# A nanobody against a DUF3885 domain protein

The starting design is a 121-residue nanobody that sits on a largely loop-built surface of its target, a DUF3885 domain-containing protein from Actinomycetes. All structures and binding effects here are computed, not measured.

Target: MTEDEVLALSALWRTRWGGSPVANELPARHADRWVRFHSLPESKRYAETEEEYGVVLGRHRCVLAELGARQGLYVIAGYFADARVGASPDPRVHPGAVPWLTIEPSERSYFEIPLTLWVARASFDGHALDPLLRRVADDDLGNVIIAPPDLKWLYHPYDGGADVIAPTVQERDALRRRHADWLSAHPSGL

Starting nanobody: QVQLQESGGGLEQPGGSLRLSCATSGVPLRNARMGWYRQAPGKQRELVATFLGRNITLYADFVEGRFTISRDNAKNTVYLQMNGLRPEDTAVYYCHARDPRGYDLLSSSYWGQGTQVTVSS

In silico complex, binder last:
Amino acid sequence: MTEDEVLALSALWRTRWGGSPVANELPARHADRWVRFHSLPESKRYAETEEEYGVVLGRHRCVLAELGARQGLYVIAGYFADARVGASPDPRVHPGAVPWLTIEPSERSYFEIPLTLWVARASFDGHALDPLLRRVADDDLGNVIIAPPDLKWLYHPYDGGADVIAPTVQERDALRRRHADWLSAHPSGL
Amino acid sequence: QVQLQESGGGLEQPGGSLRLSCATSGVPLRNARMGWYRQAPGKQRELVATFLGRNITLYADFVEGRFTISRDNAKNTVYLQMNGLRPEDTAVYYCHARDPRGYDLLSSSYWGQGTQVTVSS
Repeated sequence: MTEDEVLALSALWRTRWGGSPVANELPARHADRWVRFHSLPESKRYAETEEEYGVVLGRHRCVLAELGARQGLYVIAGYFADARVGASPDPRVHPGAVPWLTIEPSERSYFEIPLTLWVARASFDGHALDPLLRRVADDDLGNVIIAPPDLKWLYHPYDGGADVIAPTVQERDALRRRHADWLSAHPSGL
Repeated sequence: QVQLQESGGGLEQPGGSLRLSCATSGVPLRNARMGWYRQAPGKQRELVATFLGRNITLYADFVEGRFTISRDNAKNTVYLQMNGLRPEDTAVYYCHARDPRGYDLLSSSYWGQGTQVTVSS
């Protein structure tokens, strides 16, 4: 991505979503179009076998496909520049990523030092996102946001599942009904 | 209930070593964001070392490679190995746990009661 493309992303984000792209805050800000899916049966958080990783990755790919993910996706991830390890993108996992912006922590943040977001363009092509999604499932990569070129929806995978902000309430409801067995039993949908 | 129990503090000489332990109980602290903080008399509590993810760690600059954070998930215990102790390391050391997911609409953090580390001058 060029500097001009990064500036265009910033302008589009401000128009479509507003606020800082803090992934764990998106559900509260966009609750009308939000749904959360868990990655494993019985809301198991972490995969312990390759079969379980297959389920985690398969659920992510399934929802992304149903959201219409194709070419030119934005793939955003957070990195801690001051960390001893993992301060910047691994090119095998987040190829072509460039710095986008830095988020300062607040008292509600799960992070305690500034988080630098990096962004790349990627195609939704078979298993191309699997290396990144696997890092997310293992809690080795956070603040991940996957979005189409027009930013009509947001997909936030995390180590227990994914938050989806669908294009419309109707599309959110359709996803919820289609994958009811992936929903939490928690009263608030968490 | 989530409970954090620190141990391993004590009196040590400059250049000595201590290993702090933080035993956790209550659910769900597997892979929780665990960290160590310290507070000297008259000073603000400050970060010493923390996990920022499963394999991502951060150390305060003053650690200068002398301390190592680690965890044993089978024992539900987080450690701080402290080598090369200095009088300036004298403080109460607190274990801290944060829900690893700040992705829940409600996040929680938990503190231990602290363990005193004293390094003679």

Numbering runs sequentially along each chain, not by an antibody scheme. Mutated residues are always the nanobody's, and their contact partners are the target's.

The nanobody's CDR1 and CDR2 loops meet the target's acidic Asp138–Asp140 stretch, and CDR2 also covers Phe80 and Ile113. CDR3 reaches from the target's Glu112 to Tyr158 and Leu190. This design is the first running best, which each mutant builds on and is compared with.

## Around the acidic stretch

The first mutant has tyrosine in place of Arg33 (salt-bridged to Asp139), isoleucine for Leu52 (against Phe80), asparagine for Tyr59 (against Arg84) and phenylalanine for Gly102 (grazing Asn24 and Tyr110). These mutations appear to compromise predicted binding severely. No reliable pose emerges, so contacts cannot identify a culprit.

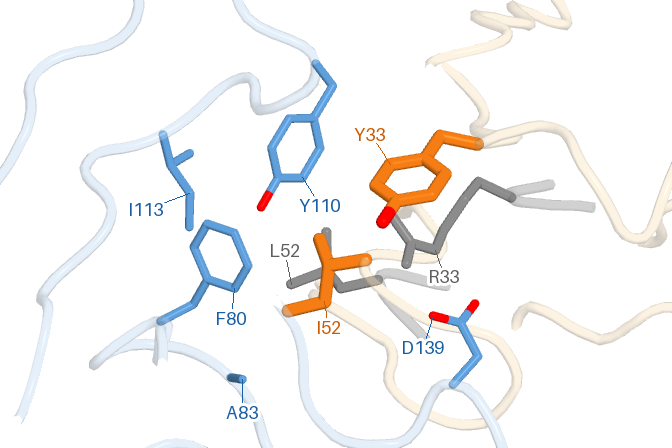
Isoleucine at 52 and tyrosine at 33 near target Phe80 and Asp139, with old side chains gray, new ones orange and target residues blue. In every panel, a dashed line is a polar contact in that particular model; a bond that most other predictions lack is treated as absent in the text.

Swap in tryptophan for Arg33, leucine for Ile56 (against Asp140), asparagine for Asp104 and aspartate for Ser107 (both without steady partners), and the binder ends up much weaker in the prediction. Its placement is uncertain, though losing the salt bridge may contribute.

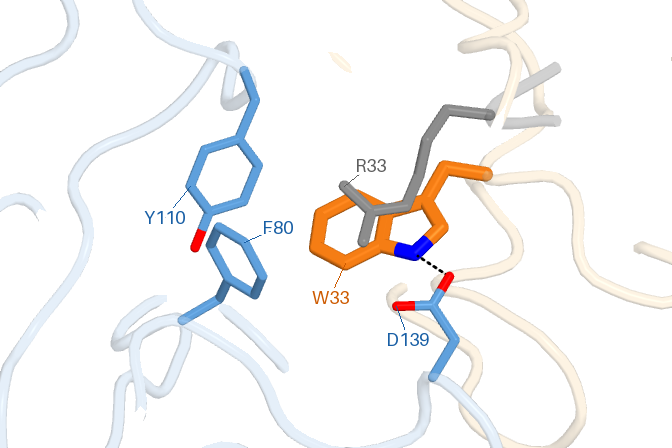
Tryptophan at 33 with target Phe80, Tyr110 and Asp139.

Next come phenylalanine in place of Leu52, aspartate for Asn55 (hydrogen-bonded to Asp140) and glutamine for Gly102. Predicted affinity decreases sharply, again without a trustworthy pose. An aspartate facing the target's Asp140 would plausibly be repelled.

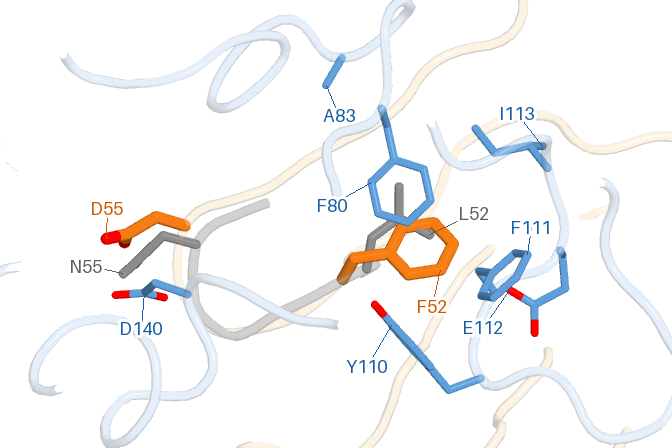
Phenylalanine at 52 and aspartate at 55 with target Phe80, Ile113 and Asp140.

Another mutant puts tyrosine in place of Arg54 (salt-bridged to Asp138, backbone-bonded to Asp139), glycine for Leu58 (against Asp82 and Ile113) and glutamate for Leu105 (against Leu190). It would seem that this leaves predicted affinity about where it was, and the starting design stays. The pose shifts: Tyr54 lies against Phe80, Tyr110, Asp139 and Gly142, perhaps offsetting the contacts lost at the other two positions.

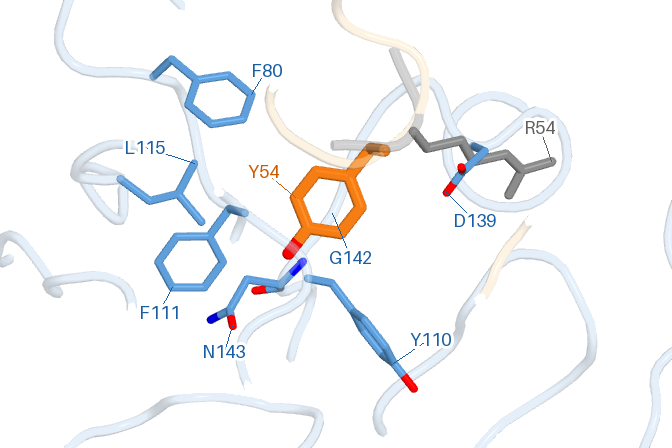
Tyrosine at 54 with target Phe80, Tyr110 and Asp139, the old binder overlaid on the new pose.

## CDR2 and CDR3 across the target's loops

Methionine in place of Leu58 comes with glutamine for Arg98 (salt-bridged to Glu112, touching Ser109 and Tyr110), serine for Pro100 (grazing Asp139) and glycine for Ser107. They leave the modelled hold on the target looser. The pose is unresolved, but glutamine cannot keep a salt bridge, which may matter.

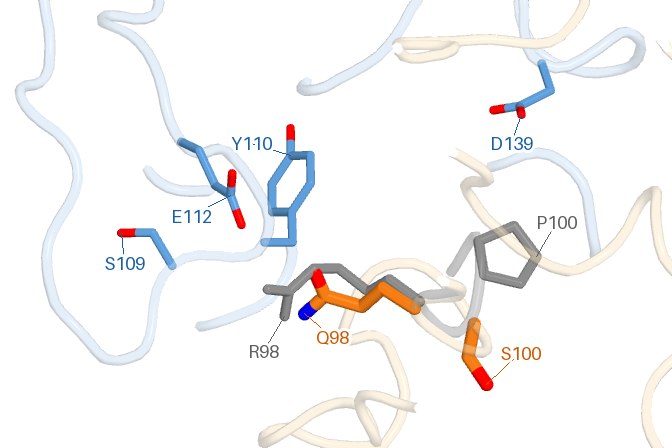
Glutamine at 98 and serine at 100 with target Tyr110, Glu112 and Asp139.

With tyrosine in place of Arg33 and arginine for both Leu52 and Ser107, the binder is predicted to bind far less tightly. No dependable structure results, though a charge probably suits the hydrophobic site beside the target's Phe80 poorly.

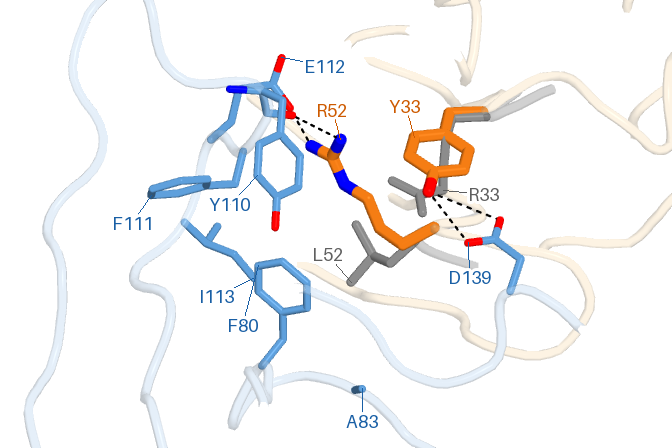
Arginine at 52 and tyrosine at 33 with target Phe80, Ile113 and Asp139.

Proline in place of Arg54, with arginine for Leu58, appears to reduce predicted binding. The pose is again uncertain. Proline lacks an amide hydrogen and constrains the backbone, so it might disturb the pairing with the target's Asp139.

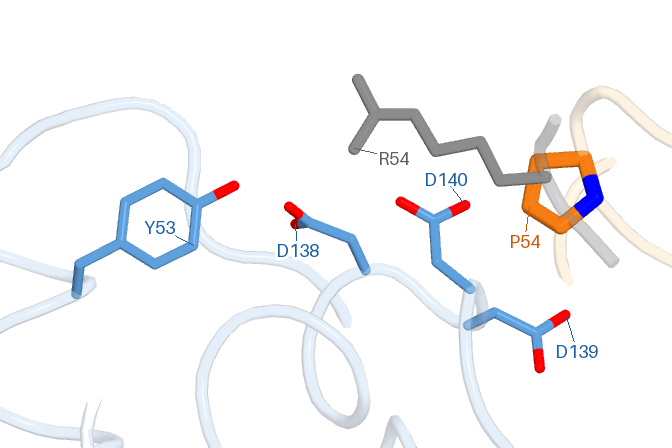
Proline at 54 with target Asp138, Asp139 and Asp140.

Swap in tyrosine for Leu58 and leucine for Arg101 (pressed against Arg45), and the modelled binder ends up much stronger, becoming the running best. Tyr58 keeps Asp82 and Ile113 as partners, Leu101 rests on Tyr158, and the nanobody's Leu52 gains Ile113. Removing repulsion between two arginines is a likely reason, although neither mutation is tested alone.

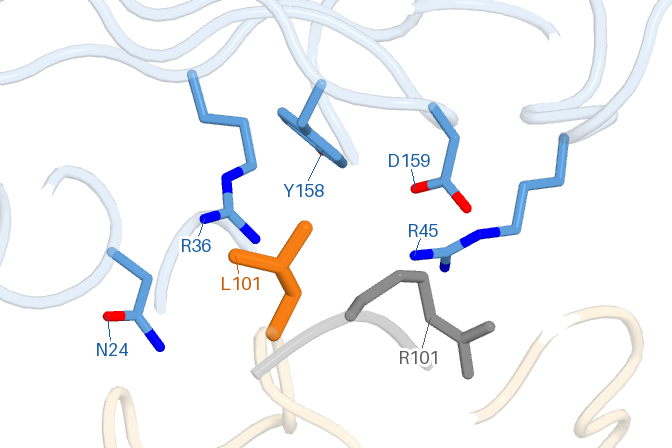
Leucine at 101 with target Arg36, Arg45 and Tyr158.

Leucine then goes in place of Gly53 (grazing Asp139), lysine for Pro100 (now touching Asn24 and Tyr110) and proline for Ser107 (still unpartnered). Predicted affinity increases, and all three carry forward. Lys100 forms salt bridges with Asp139 and Asp159 and a hydrogen bond with Tyr46, while Leu53 meets Phe80 and Leu141. Charge pairing and added hydrophobic contact may both help; Pro107 makes no steady contact.

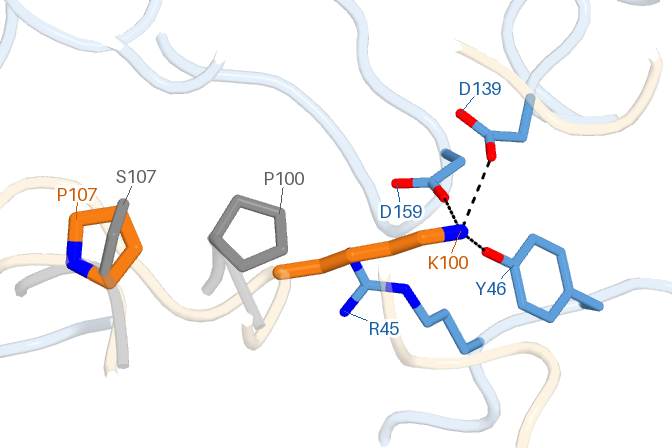
Lysine at 100 and proline at 107 with target Tyr46, Asp139 and Asp159, the old binder overlaid on the new pose.

## CDR1, CDR3 and the patch around Trp34

The next mutant has aspartate in place of Arg30 (against Tyr46), leucine for Ile56 (now against Val85), leucine for Tyr103 (against Asn24, Pro27 and Arg36) and glutamate for Asp104 (now against Leu190). It would seem that these leave predicted affinity higher, and all four join the running best. Leu103 nestles against Pro27, Trp34 and Arg36, and Asp30 and its neighbour Asn31 hydrogen-bond to Arg45. Leu56 and Glu104 make only glancing contact, so the gain may come from the hydrophobic fit and from removing another positive charge near Arg45.

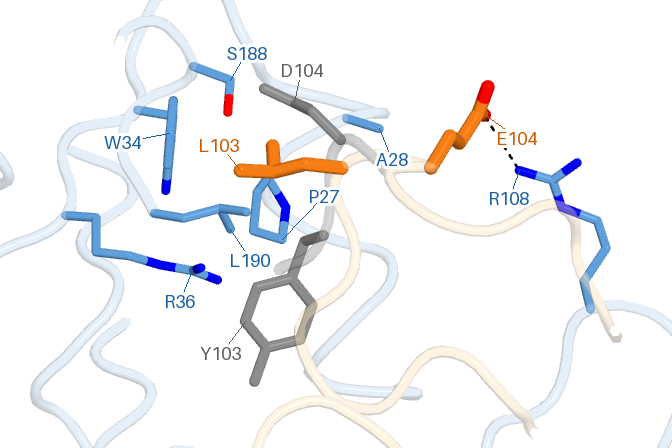
Leucine at 103 and glutamate at 104 with target Pro27, Trp34, Arg36 and Leu190.

Tyrosine in place of Arg33 (touching Tyr110 and Asp139) and isoleucine for Arg54 (touching Tyr46 and Asp139) leave the computed hold essentially as it was, and are not kept. Tyr33 hydrogen-bonds to Asp139, and Ile54 retains a backbone bond to it. Neither positive charge seems essential here, so tyrosine at 33 need not explain the earlier losses.

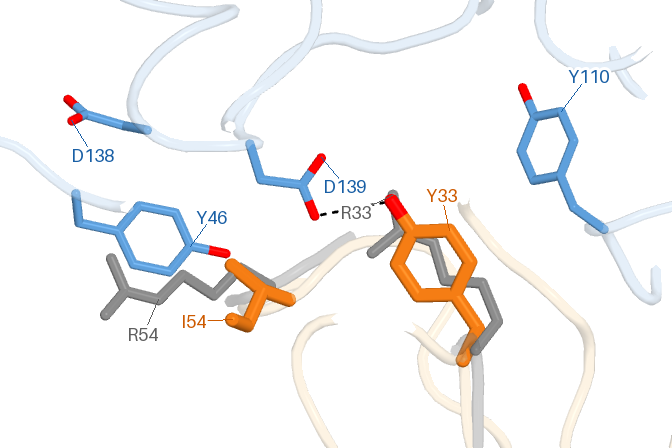
Isoleucine at 54 and tyrosine at 33 with target Tyr46, Tyr110 and Asp139.

With proline in place of Asn31, aspartate for Leu56 (grazing Ala83 and Val85), isoleucine for Tyr58 and methionine for Leu101 (touching Arg36, Tyr158 and Leu190), the binder is expected to bind much less tightly. Both CDR1 hydrogen bonds to Arg45 vanish, Ile58 misses Ile113, and Met101 loses Leu190 and its backbone bond to Arg36. These losses probably add up.

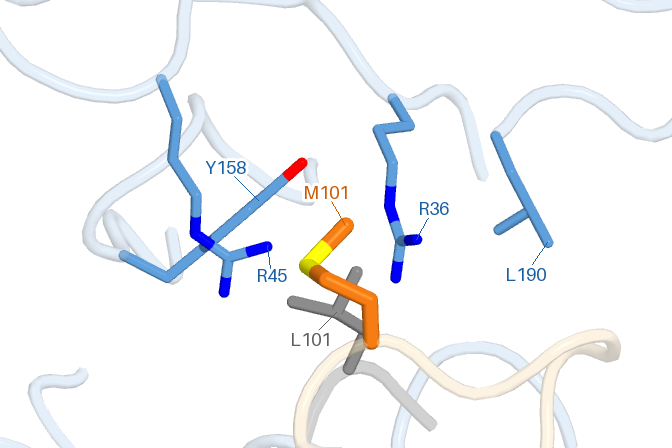
Methionine at 101 with target Arg36, Tyr158 and Leu190.

Arginine in place of Asp30 comes with lysine for Arg98, proline for Lys100 and threonine for Ser108 (touching Glu107 and Arg108). Together they appear to weaken predicted binding. Lys98 and Pro100 make no salt bridges, Thr108 loses its partners, and Arg30 only brushes Tyr46. The nanobody's Tyr37 and His96 also release Glu112, suggesting that a wider polar network unravels.

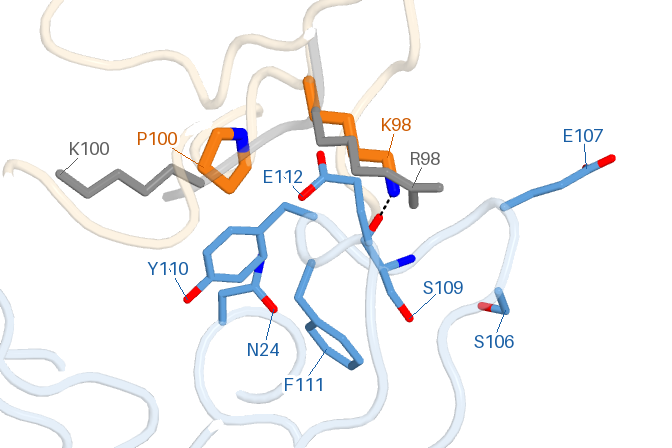
Lysine at 98 and proline at 100 with target Asn24, Tyr110 and Glu112.

Swap in tyrosine for Asp30 and methionine for Leu103, and the binder ends up modelled as binding much like the running best, which stays. Tyr30 keeps the backbone bond to Arg45, and Met103 keeps Trp34 and Arg36 while trading Pro27 for Leu190. Position 30 apparently needs no negative charge.

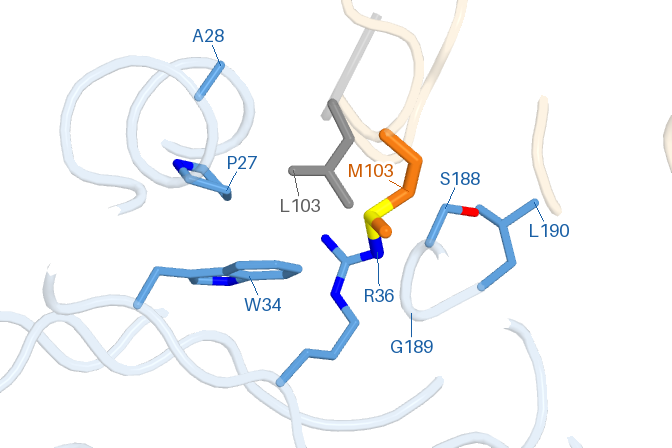
Methionine at 103 with target Trp34, Arg36 and Leu190.

Asparagine goes in place of Leu52 (against Phe80 and Ile113), arginine for Leu56, phenylalanine for Leu101 and asparagine for the nanobody's Ser109 (grazing Glu107). Predicted affinity falls steeply, and the pose changes. Asn52 and Arg56 turn to the Asp138–Asp140 stretch, while Phe101 has no steady partner. The new polar bonds evidently cannot make up for the abandoned hydrophobic contacts.

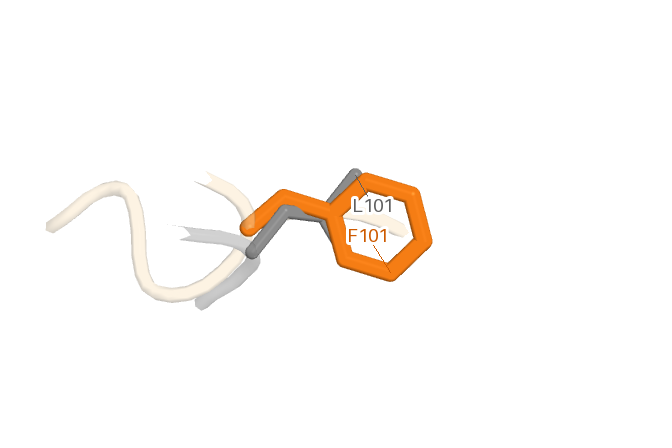
Phenylalanine at 101, the old binder overlaid on the new pose, with no target residue close enough to draw.

## The whole interface

The best design carries Asp30, Leu53, Leu56, Tyr58, Lys100, Leu101, Leu103, Glu104 and Pro107. It is predicted to bind far better than the start, with a confidently modelled interface.

Best design: QVQLQESGGGLEQPGGSLRLSCATSGVPLDNARMGWYRQAPGKQRELVATFLLRNLTYYADFVEGRFTISRDNAKNTVYLQMNGLRPEDTAVYYCHARDKLGLELLPSSYWGQGTQVTVSS

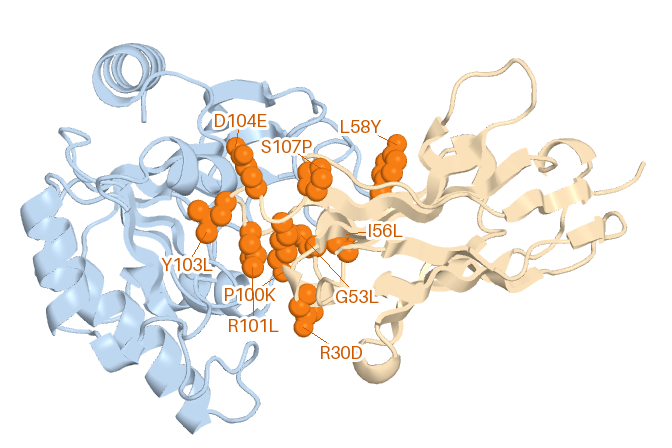
The whole complex, target pale blue and binder pale orange, with side chains that differ from the start as orange spheres.

Although no mutation is tested alone, the predictions favor hydrophobic anchors flanking well-matched charges. In CDR2, they favor Leu52 against the target's Phe80 and Ile113, Leu53 against Leu141, and Tyr58 over Asp82 and Ile113. In CDR3, they favor leucine at 101 against Tyr158 and Leu190, and leucine or methionine at 103 against Trp34. Arg98 pairs with the target's Glu112, supported by the nanobody's Tyr37 and His96, while Lys100 bridges Asp139 and Asp159. Positions 33 and 54 tolerate some uncharged residues that preserve hydrogen bonds to Asp139.

The predictions disfavor arginine at 30 or 101, near the target's Arg45, and proline at 31 or 54, where hydrogen bonds are at stake. They also discourage replacing Leu52 or Arg98, since every mutant that does so is computed to bind less well.